Biochemist: The target is a YlbF family regulator: MASVYELARNLGEELKNTPQVMELMSAKKAYEESPEIAAAVEEYTRLHQEFEAKMQKGGISAEEQKAFSEDMAKRGEEIRNNKIAADLFAAEMNFNNFMNSIFTIVTSTLTGEEPAESGCSPSACASCGGGCH

The starting binder is an antibody Fv, numbered sequentially along each chain: VH: QVQLVQSGAEVKKPGSSVKVSCKASGGYFGNYFMHWVRQAPGQGLEYLGYIDLYNGNTNYNEKFKGRVTITADKSTSTAYMELSSLRSEDTAVYYCARGNFLRPFDGFEYWGQGTMVTVSS VL: DVVMTQSPLSLPVTLGQPASISCRSSQSLQSLSFGTQLYWFQQRPGQSPRRLIYKVSNRASGVPDRFSGSGSGTDFTLKISRVEAEDVGVYYCMQALQLPFTFGQGTKLEIK

Predicted complex (target, then binder):
């Protein structure tokens, strides 16, 4: 008989083979192998923190604020439009949603509840044959 | 400075809807996430959901699924949260908060002043 | 949903003394990519929440260095080294690993 801990370990092994985990690992590898985008994200983060610190001190002119805002918007657009960065961020969201679904299955099994009829999830609505409103 | 200015207080009847606005100024609007959080009188904070201002994608807390709709208008730098089928339990201060441009996981740097919504029968 | 549990819920403190607030999550907040997704907010009376600490231990801009965060996994702590009158308010932890994001119940800090 498998213990609860053995079942949890087996779940971990099966998760490795899911598209959500495989896509996340692949996207992480691509990101790690692309120093230009990682550097752009790090630079954006650093400049964002500097900008907030200067705003807190109150010594920045309206022109300086506008110039910083425009620069950050431009840098943000470059990062958002980068395929490697976009793929990583989407894979992270998909993974988080997937893991939440797994924990929901565990929780509902413990309580014996399925999603309420009025609270039909998007996935369960697909299972309900499209009649959910 | 980045400011989030919300619409004014509202008094509503049970069963009606409310739409709260959150206007951003002082920074770039279109690359951030905008979060909505509420706080019932004397109670803690409760997350409602977000909108990705770049692509319009939303995520809602399942507790409010079917009742909450979050939208945005880039041309006016304004996000909206609409809550329908109001009940007295929905009486709360509703806040918008700006997230990070890359991920909804980070942020909450700037919060709106809050919009009191009172639902009374 | 990830459950966040704070203690204590009420914290009377003598001015100038240290304060410590505990936050526990029902599951690990370690991200595969982005560190531990635990945040602290302060809400002064009559005001909107304000971010104090992001990702466990990083102080937000403009937050005094008397505030510090620590912890890992499921157990986290916010410390105030010397409480000042302006620190009165309610403190919330929040997890931002899994949607929906969830908050602790809040800890009301008062000067005795």
């Amino acid at each position: 008989m498998a213990s609860v801990y053995e079942l949890a370990r087996n779940l971990g092994e099966e998760l490795k083979n899911t598209p959500q985990v495989m896509e996340l690992m692949s996207a992480k590898k691509a990101y790690e192998e692309s120093p230009e985008i990682a550097a752009a994200v790090e630079e954006y983060t650093r400049l964002h923190q500097e900008f907030e610190a200067k705003m807190q001190k109150g010594g920045i002119s309206a022109e300086e604020q506008k110039a910083f805002s425009e620069d950050m918007a431009k840098r943000g657009e470059e990062i958002r439009n980068n395929k490697i960065a976009a793929d990583l961020f989407a894979a992270e969201m998909n993974f988080n949603n997937f893991m939440n679904s797994i924990f929901t299955i565990v929780t509902s099994t413990l309580t014996g509840e399925e999603p309420a009829e009025s609270g039909c999830s998007p996935s369960a609505c697909a299972s309900c044959g499209g009649g959910c409103h | 400075q980045v400011q989030l200015v919300q619409s004014g207080a509202e008094v509503k009847k049970p069963g009606s809807s409310v739409k709260v606005s959150c206007k951003a100024s002082g920074g770039y609007f279109g690359n951030y996430f905008m979060h909505w959080v509420r706080q019932a009188p004397g109670q803690g904070l409760e997350y409602l959901g977000y909108i990705d201002l770049y692509n319009g994608n939303t995520n809602y807390n399942e507790k409010f699924k079917g009742r909450v709709t979050i939208t945005a208008d880039k041309s006016t730098s304004t996000a909206y949260m609409e809550l329908s089928s109001l009940r007295s339990e929905d009486t709360a201060v509703y806040y918008c908060a700006r997230g990070n441009f890359l991920r909804p996981f980070d942020g909450f740097e700037y919060w709106g002043q809050g919009t009191m919504v009172t639902v009374s029968s | 949903d990830v459950v966040m549990t704070q203690s204590p819920l009420s914290l009377p403190v003598t001015l100038g003394q240290p304060a410590s607030i505990s936050c526990r999550s029902s599951q690990s907040l370690q991200s595969l990519s982005f560190g531990t997704q635990l945040y602290w907010f302060q809400q002064r009376p009559g005001q909107s929440p304000r971010r104090l600490i992001y990702k466990v231990s990083n102080r937000a801009s403009g937050v005094p260095d008397r505030f510090s965060g620590s912890g890992s996994g499921t157990d986290f702590t916010l410390k105030i080294s010397r409480v000042e009158a302006e620190d009165v308010g309610v403190y919330y932890c929040m997890q931002a690993l899994q949607l929906p994001f969830t908050f602790g119940q809040g800890t009301k800090l008062e000067i005795k």

Where do they meet?

Structural biologist: On a helical target surface, where hydrophobic Ile79, Phe89 and Met93 lie among charged Glu52, Arg80 and Glu92. I label binder residues heavy or light; all others are the target's. Every structure and every effect on binding here is a computational prediction, not a measurement.

Biochemist: The first round is heavy p.Tyr32Val, in CDR-H1, where the tyrosine hydrogen-bonds to target Tyr44. Does the variant outperform the starting design at binding?

Structural biologist: No, it is predicted to underperform badly. No reliable pose emerges, so its contacts are unknown. Valine lacks the reach and hydroxyl for that bond, which may explain the loss.

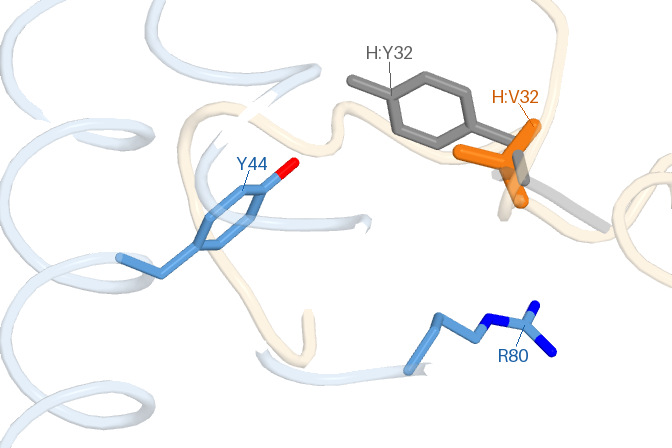
Heavy p.Tyr32Val laid onto the earlier pose near target Tyr44 and Arg80, with the old side chain gray, the new orange and target residues blue. Each close-up shows one of several predicted models, with close polar atoms joined by dashes; only those that persist from model to model count as bonds in the text.

Biochemist: Light Gln37, in CDR-L1, has no stable target contact. Does light p.Gln37Arg weaken the interaction?

Structural biologist: No, the modelled interaction tightens greatly, and this becomes the current lead. The longer, positive arginine forms a salt bridge with target Glu92, probably the main benefit, although the pose also shifts and other contacts rearrange.

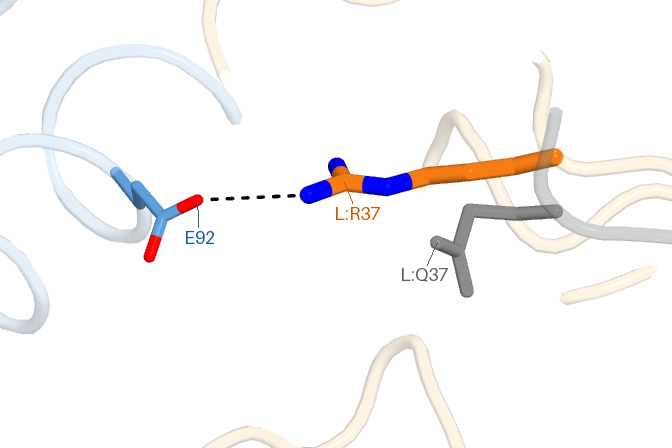
Light p.Gln37Arg beside target Glu92.

Biochemist: Heavy Tyr28, in CDR-H1, rests against target Ser69 and Ala73. Tell me if heavy p.Tyr28His compromises binding.

Structural biologist: Yes, predicted binding is compromised. Histidine keeps only Ala73, and the light Arg37 salt bridge disappears. The smaller ring probably covers this helix less well.

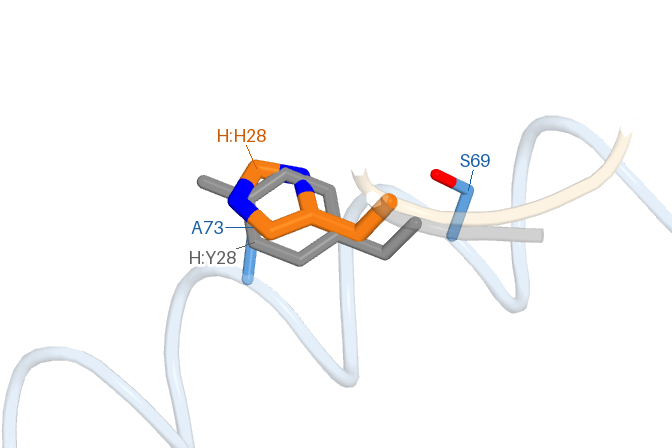
Heavy p.Tyr28His with target Ser69 and Ala73.

Biochemist: Next is heavy p.Leu102Met/light p.Gln27Phe/light p.Leu32Tyr. In CDR-H3, heavy Leu102 touches target Ile79; in CDR-L1, light Gln27 touches Phe103, and light Leu32 touches Leu24 and Phe95. Does this outperform the current lead?

Structural biologist: No, it falls far short in the prediction. Methionine adds target Arg80 and Phe89, and phenylalanine keeps Phe103, but tyrosine only grazes Lys28. Losing the light leucine's hydrophobic packing may be the cost, though no mutation is isolated.

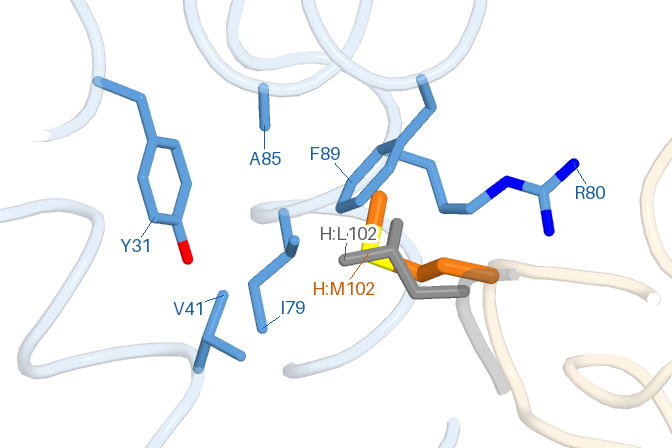
Heavy p.Leu102Met with target residues including Ile79, Arg80 and Phe89.

Biochemist: Heavy Asn59 in CDR-H2 brushes target Met93, and heavy Arg103 in CDR-H3 pairs with Glu92. Light Gln98 in CDR-L3 hydrogen-bonds to Asn96 and Asn100. Does heavy p.Asn59His/heavy p.Arg103Asn/light p.Gln98Asn weaken the interaction?

Structural biologist: Yes, the computed interaction weakens sharply, and the pose moves. Heavy His59 has no stable contact, heavy Asn103 lies against target Phe89, and light Asn98 keeps only its packing with Asn100. The lost charge pairing and the shorter amide's lost hydrogen bonds could both matter.

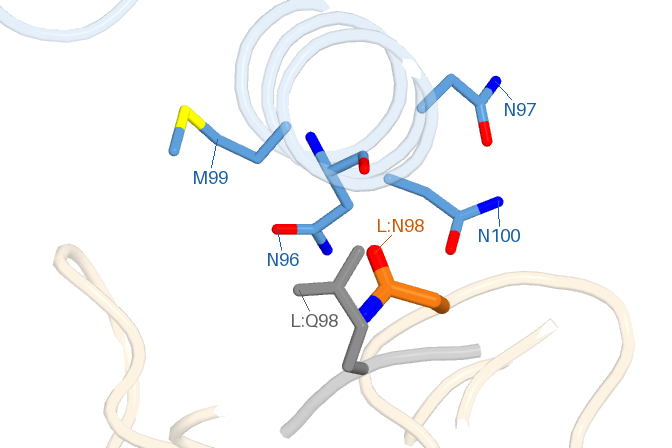
Light p.Gln98Asn with target Asn96, Asn97, Met99 and Asn100.

Biochemist: Heavy Asp52, in CDR-H2, forms a salt bridge with target Arg80. Tell me if heavy p.Asp52Tyr compromises binding.

Structural biologist: Yes, binding is predicted to suffer severely, and the binder cannot be placed with confidence. A bulky, neutral ring presumably cannot replace the carboxylate facing that arginine.

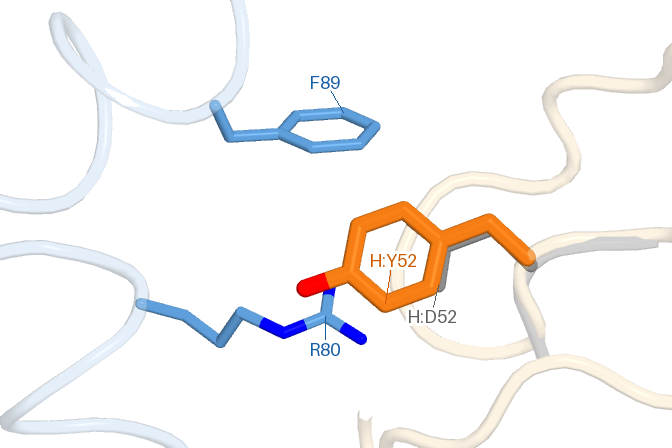
Heavy p.Asp52Tyr laid onto the earlier pose, with target Arg80 and Phe89.

Biochemist: Heavy Arg98, in CDR-H3, hydrogen-bonds to target His48 and pairs with Glu52. Does the heavy p.Arg98Tyr variant outperform the current lead?

Structural biologist: No, it is expected to underperform by a wide margin. Tyrosine finds no steady partner, the pose shifts, and heavy Tyr32 loses its bond to target Tyr44. The positive charge probably anchors this side of the interface.

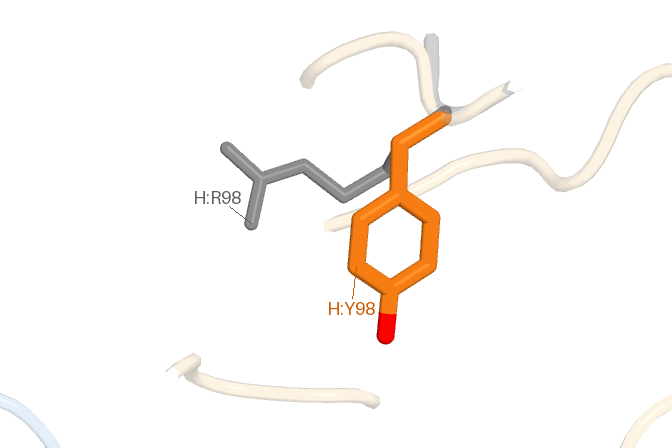
Heavy p.Arg98Tyr, with the old binder laid onto the new pose and no target residue close enough to draw.

Biochemist: Now heavy p.Leu102Asp/heavy p.Glu109Gln/light p.Gln98Thr. The leucine touches target Ile79, the CDR-H3 glutamate skims His48, and the glutamine bonds to Asn96 and Asn100. Does this weaken the interaction?

Structural biologist: Yes, the predicted interaction is far weaker, with no trustworthy pose. Placing a charge against hydrophobic Ile79 or shortening the light glutamine could be responsible, but the effects cannot be separated.

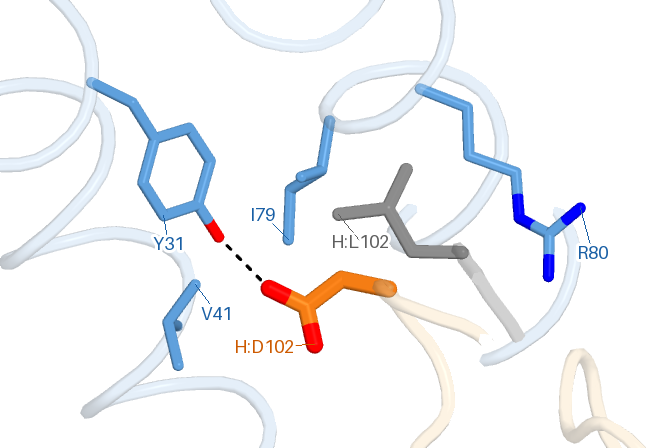
Heavy p.Leu102Asp with target Tyr31, Val41, Ile79 and Arg80.

Biochemist: Light Ser33, in CDR-L1, touches and hydrogen-bonds to target Glu92. Tell me if light p.Ser33Thr compromises binding.

Structural biologist: It doesn't; it strengthens predicted binding and joins light Arg37 in the current lead. Threonine keeps the Glu92 contacts, packs against target Leu24 and makes a backbone hydrogen bond to Lys28. Its extra methyl seems to add packing without sacrificing the hydroxyl.

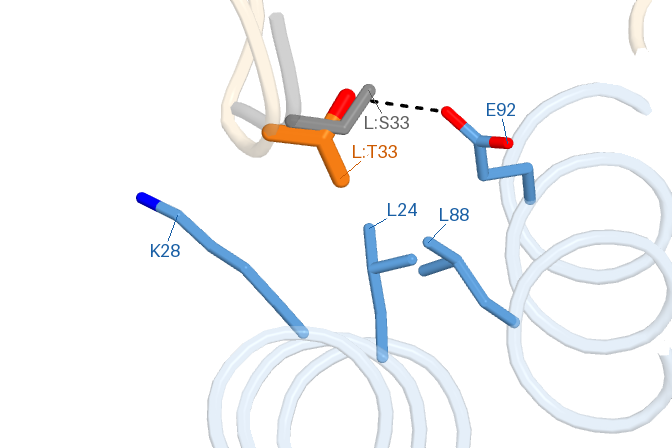
Light p.Ser33Thr with target Leu24, Lys28, Leu88 and Glu92.

Biochemist: Heavy Asn100, in CDR-H3, makes no lasting target contact. Does heavy p.Asn100Gly outperform the current lead?

Structural biologist: No, its modelled binding is much poorer. Glycine makes no steady contact either, so direct contacts don't explain this. Light Leu32 loses target Leu24 and Lys28, perhaps an indirect effect of altered loop shape.

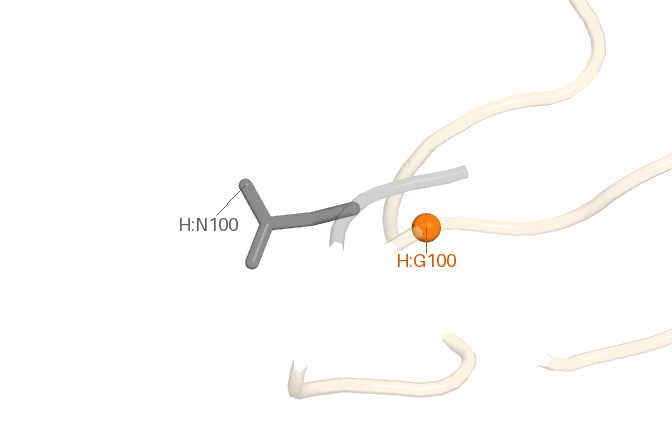
Heavy p.Asn100Gly, with no target residue near enough to draw.

Biochemist: Light Arg37 pairs with target Glu92. Does light p.Arg37Phe weaken the interaction?

Structural biologist: Yes, it greatly weakens the computed interaction. Phenylalanine has no stable partner, the pose moves, and light Thr33 loses target Leu24 and Lys28. Since glutamine also fares worse here, arginine's charge and reach probably matter more than bulk.

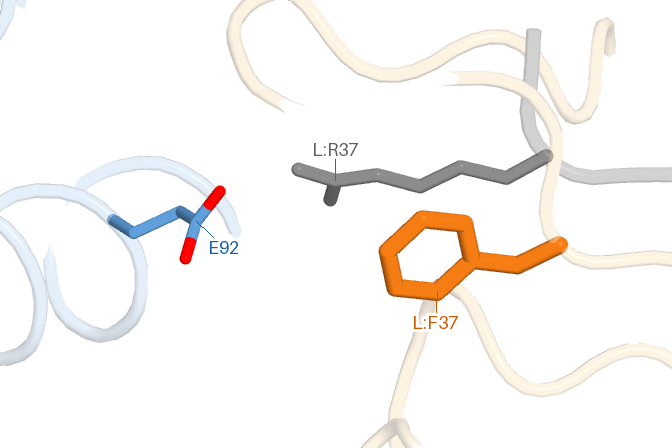
Light p.Arg37Phe beside target Glu92.

Biochemist: In CDR-H1, heavy Tyr28 hydrogen-bonds to target Tyr44 and lies along Ser69, Met72 and Ala73, while heavy Asn31's backbone bonds to Arg80. Heavy Phe105, in CDR-H3, covers Glu92, Met93 and Asn96. Tell me if heavy p.Tyr28His/p.Asn31Ser/p.Phe105Tyr compromises binding.

Structural biologist: Yes, predicted binding is badly compromised. Histidine loses target Tyr44 and Ala73, serine scarcely reaches Tyr44 and Arg80, and tyrosine bonds to Asn96 but leaves Glu92 and Met93. Reduced packing is a plausible cause; only the histidine has also proved unfavorable alone, on an earlier lead.

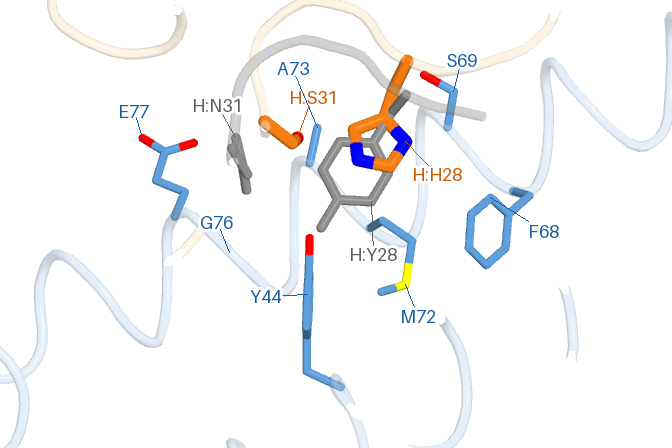
Heavy p.Tyr28His/p.Asn31Ser with target residues including Tyr44, Ser69, Met72 and Ala73.

Biochemist: Consider heavy p.Asn31Leu/heavy p.Tyr110Arg/light p.Thr33Lys. The asparagine's backbone bonds to target Arg80, the CDR-H3 tyrosine bonds to Glu52, and the threonine engages Leu24, Lys28 and Glu92. Does this outperform the current lead?

Structural biologist: No, it is predicted to do far worse and yields no dependable pose. The cause is unresolved, but adding positive charges near target glutamates apparently isn't enough when existing polar contacts are put at risk.

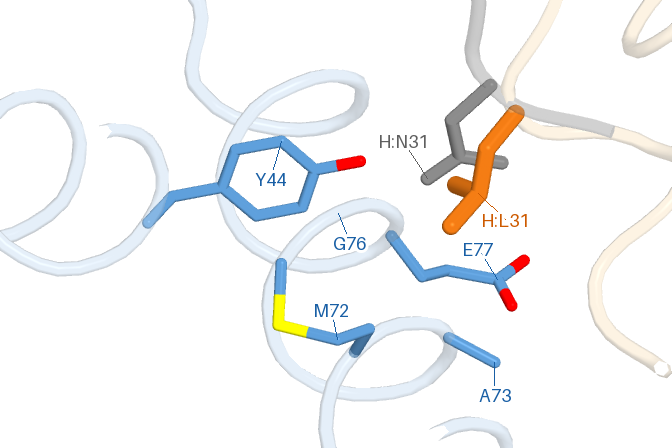
Heavy p.Asn31Leu with target Tyr44, Met72, Ala73, Gly76 and Glu77.

Biochemist: Heavy Leu102 touches target Ile79, while heavy Asn100 and light Ala96, in CDR-L3, lack steady contacts. Does heavy p.Asn100Gly/heavy p.Leu102Phe/light p.Ala96Ser weaken the interaction?

Structural biologist: No, the modelled interaction tightens, and all three enter the current lead. Phenylalanine spreads across target Tyr44, Gly76, Ile79, Arg80 and Phe89; glycine and serine have no stable target partners. Glycine alone is unfavorable, so context matters. It might let the loop accommodate the ring, but no single mutation can take the credit.

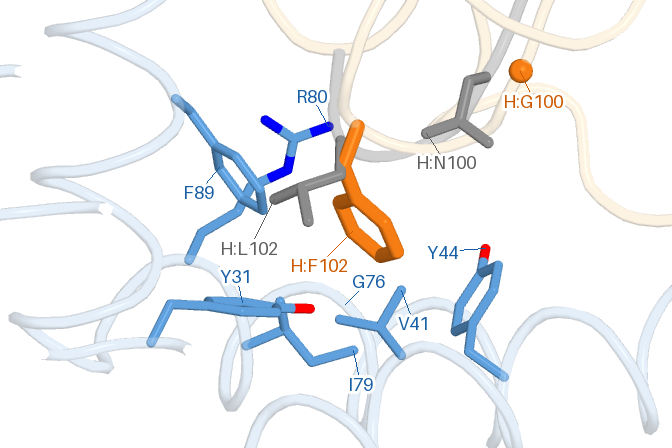
Heavy p.Leu102Phe/p.Asn100Gly with target residues including Tyr44, Gly76, Ile79, Arg80 and Phe89.

Biochemist: Heavy Pro104, in CDR-H3, sits against target Met93. Tell me if heavy p.Pro104Ser compromises binding.

Structural biologist: Yes, expected binding drops steeply, and the pose is too uncertain to read. Proline probably supplies both nonpolar contact and a backbone restraint that serine lacks.

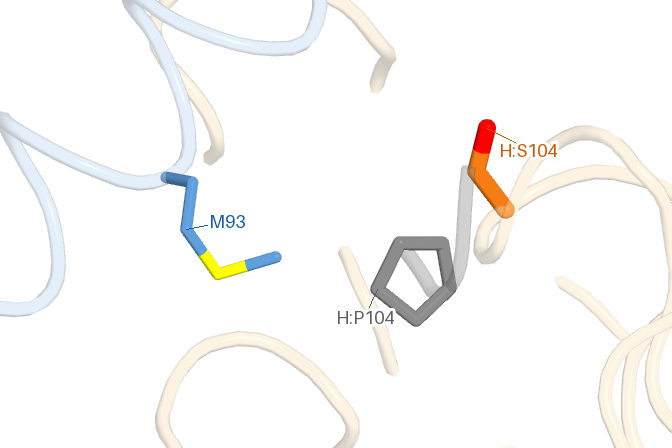
Heavy p.Pro104Ser beside target Met93.

Biochemist: Which design comes out best overall?

Structural biologist: The one carrying heavy p.Asn100Gly/p.Leu102Phe and light p.Ser33Thr/p.Gln37Arg/p.Ala96Ser. Its interface is confidently modelled, and its predicted binding is far better than the starting design's.

Its sequence is: VH: QVQLVQSGAEVKKPGSSVKVSCKASGGYFGNYFMHWVRQAPGQGLEYLGYIDLYNGNTNYNEKFKGRVTITADKSTSTAYMELSSLRSEDTAVYYCARGGFFRPFDGFEYWGQGTMVTVSS VL: DVVMTQSPLSLPVTLGQPASISCRSSQSLQSLTFGTRLYWFQQRPGQSPRRLIYKVSNRASGVPDRFSGSGSGTDFTLKISRVEAEDVGVYYCMQSLQLPFTFGQGTKLEIK

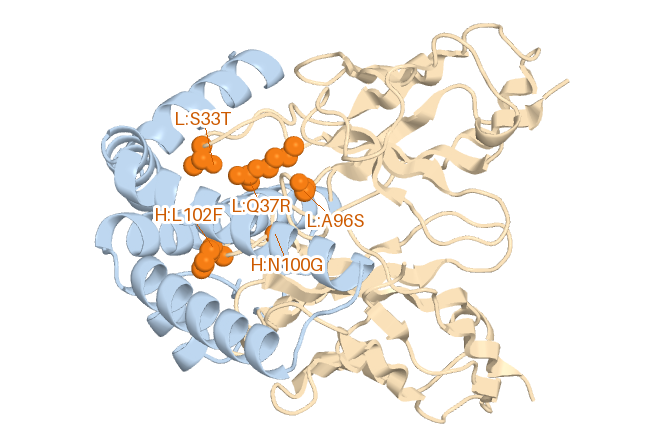
The whole final complex, with the target pale blue, the binder pale orange and side chains that differ from the start as orange spheres.

Biochemist: So what does this target want from a binder?

Structural biologist: The predictions favor matched charges: arginines at light 37 and heavy 103 facing target Glu92, and another at heavy 98 facing Glu52. They favor aromatic packing from heavy Tyr28, Phe101, Phe102 and Phe105, with heavy Pro104 against target Met93. Heavy Phe102 is supported only alongside heavy Gly100 and light Ser96, and heavy Phe101 only by its contacts. Light Leu32 and Thr33 suit the patch around target Leu24, while light Gln98 has the length to hydrogen-bond to target Asn96 and Asn100.

They disfavor aromatic replacements for the charges at heavy 52, heavy 98 and light 37, smaller substitutes for heavy Tyr28 or Tyr32, serine at heavy 104, and glycine at heavy 100 on its own.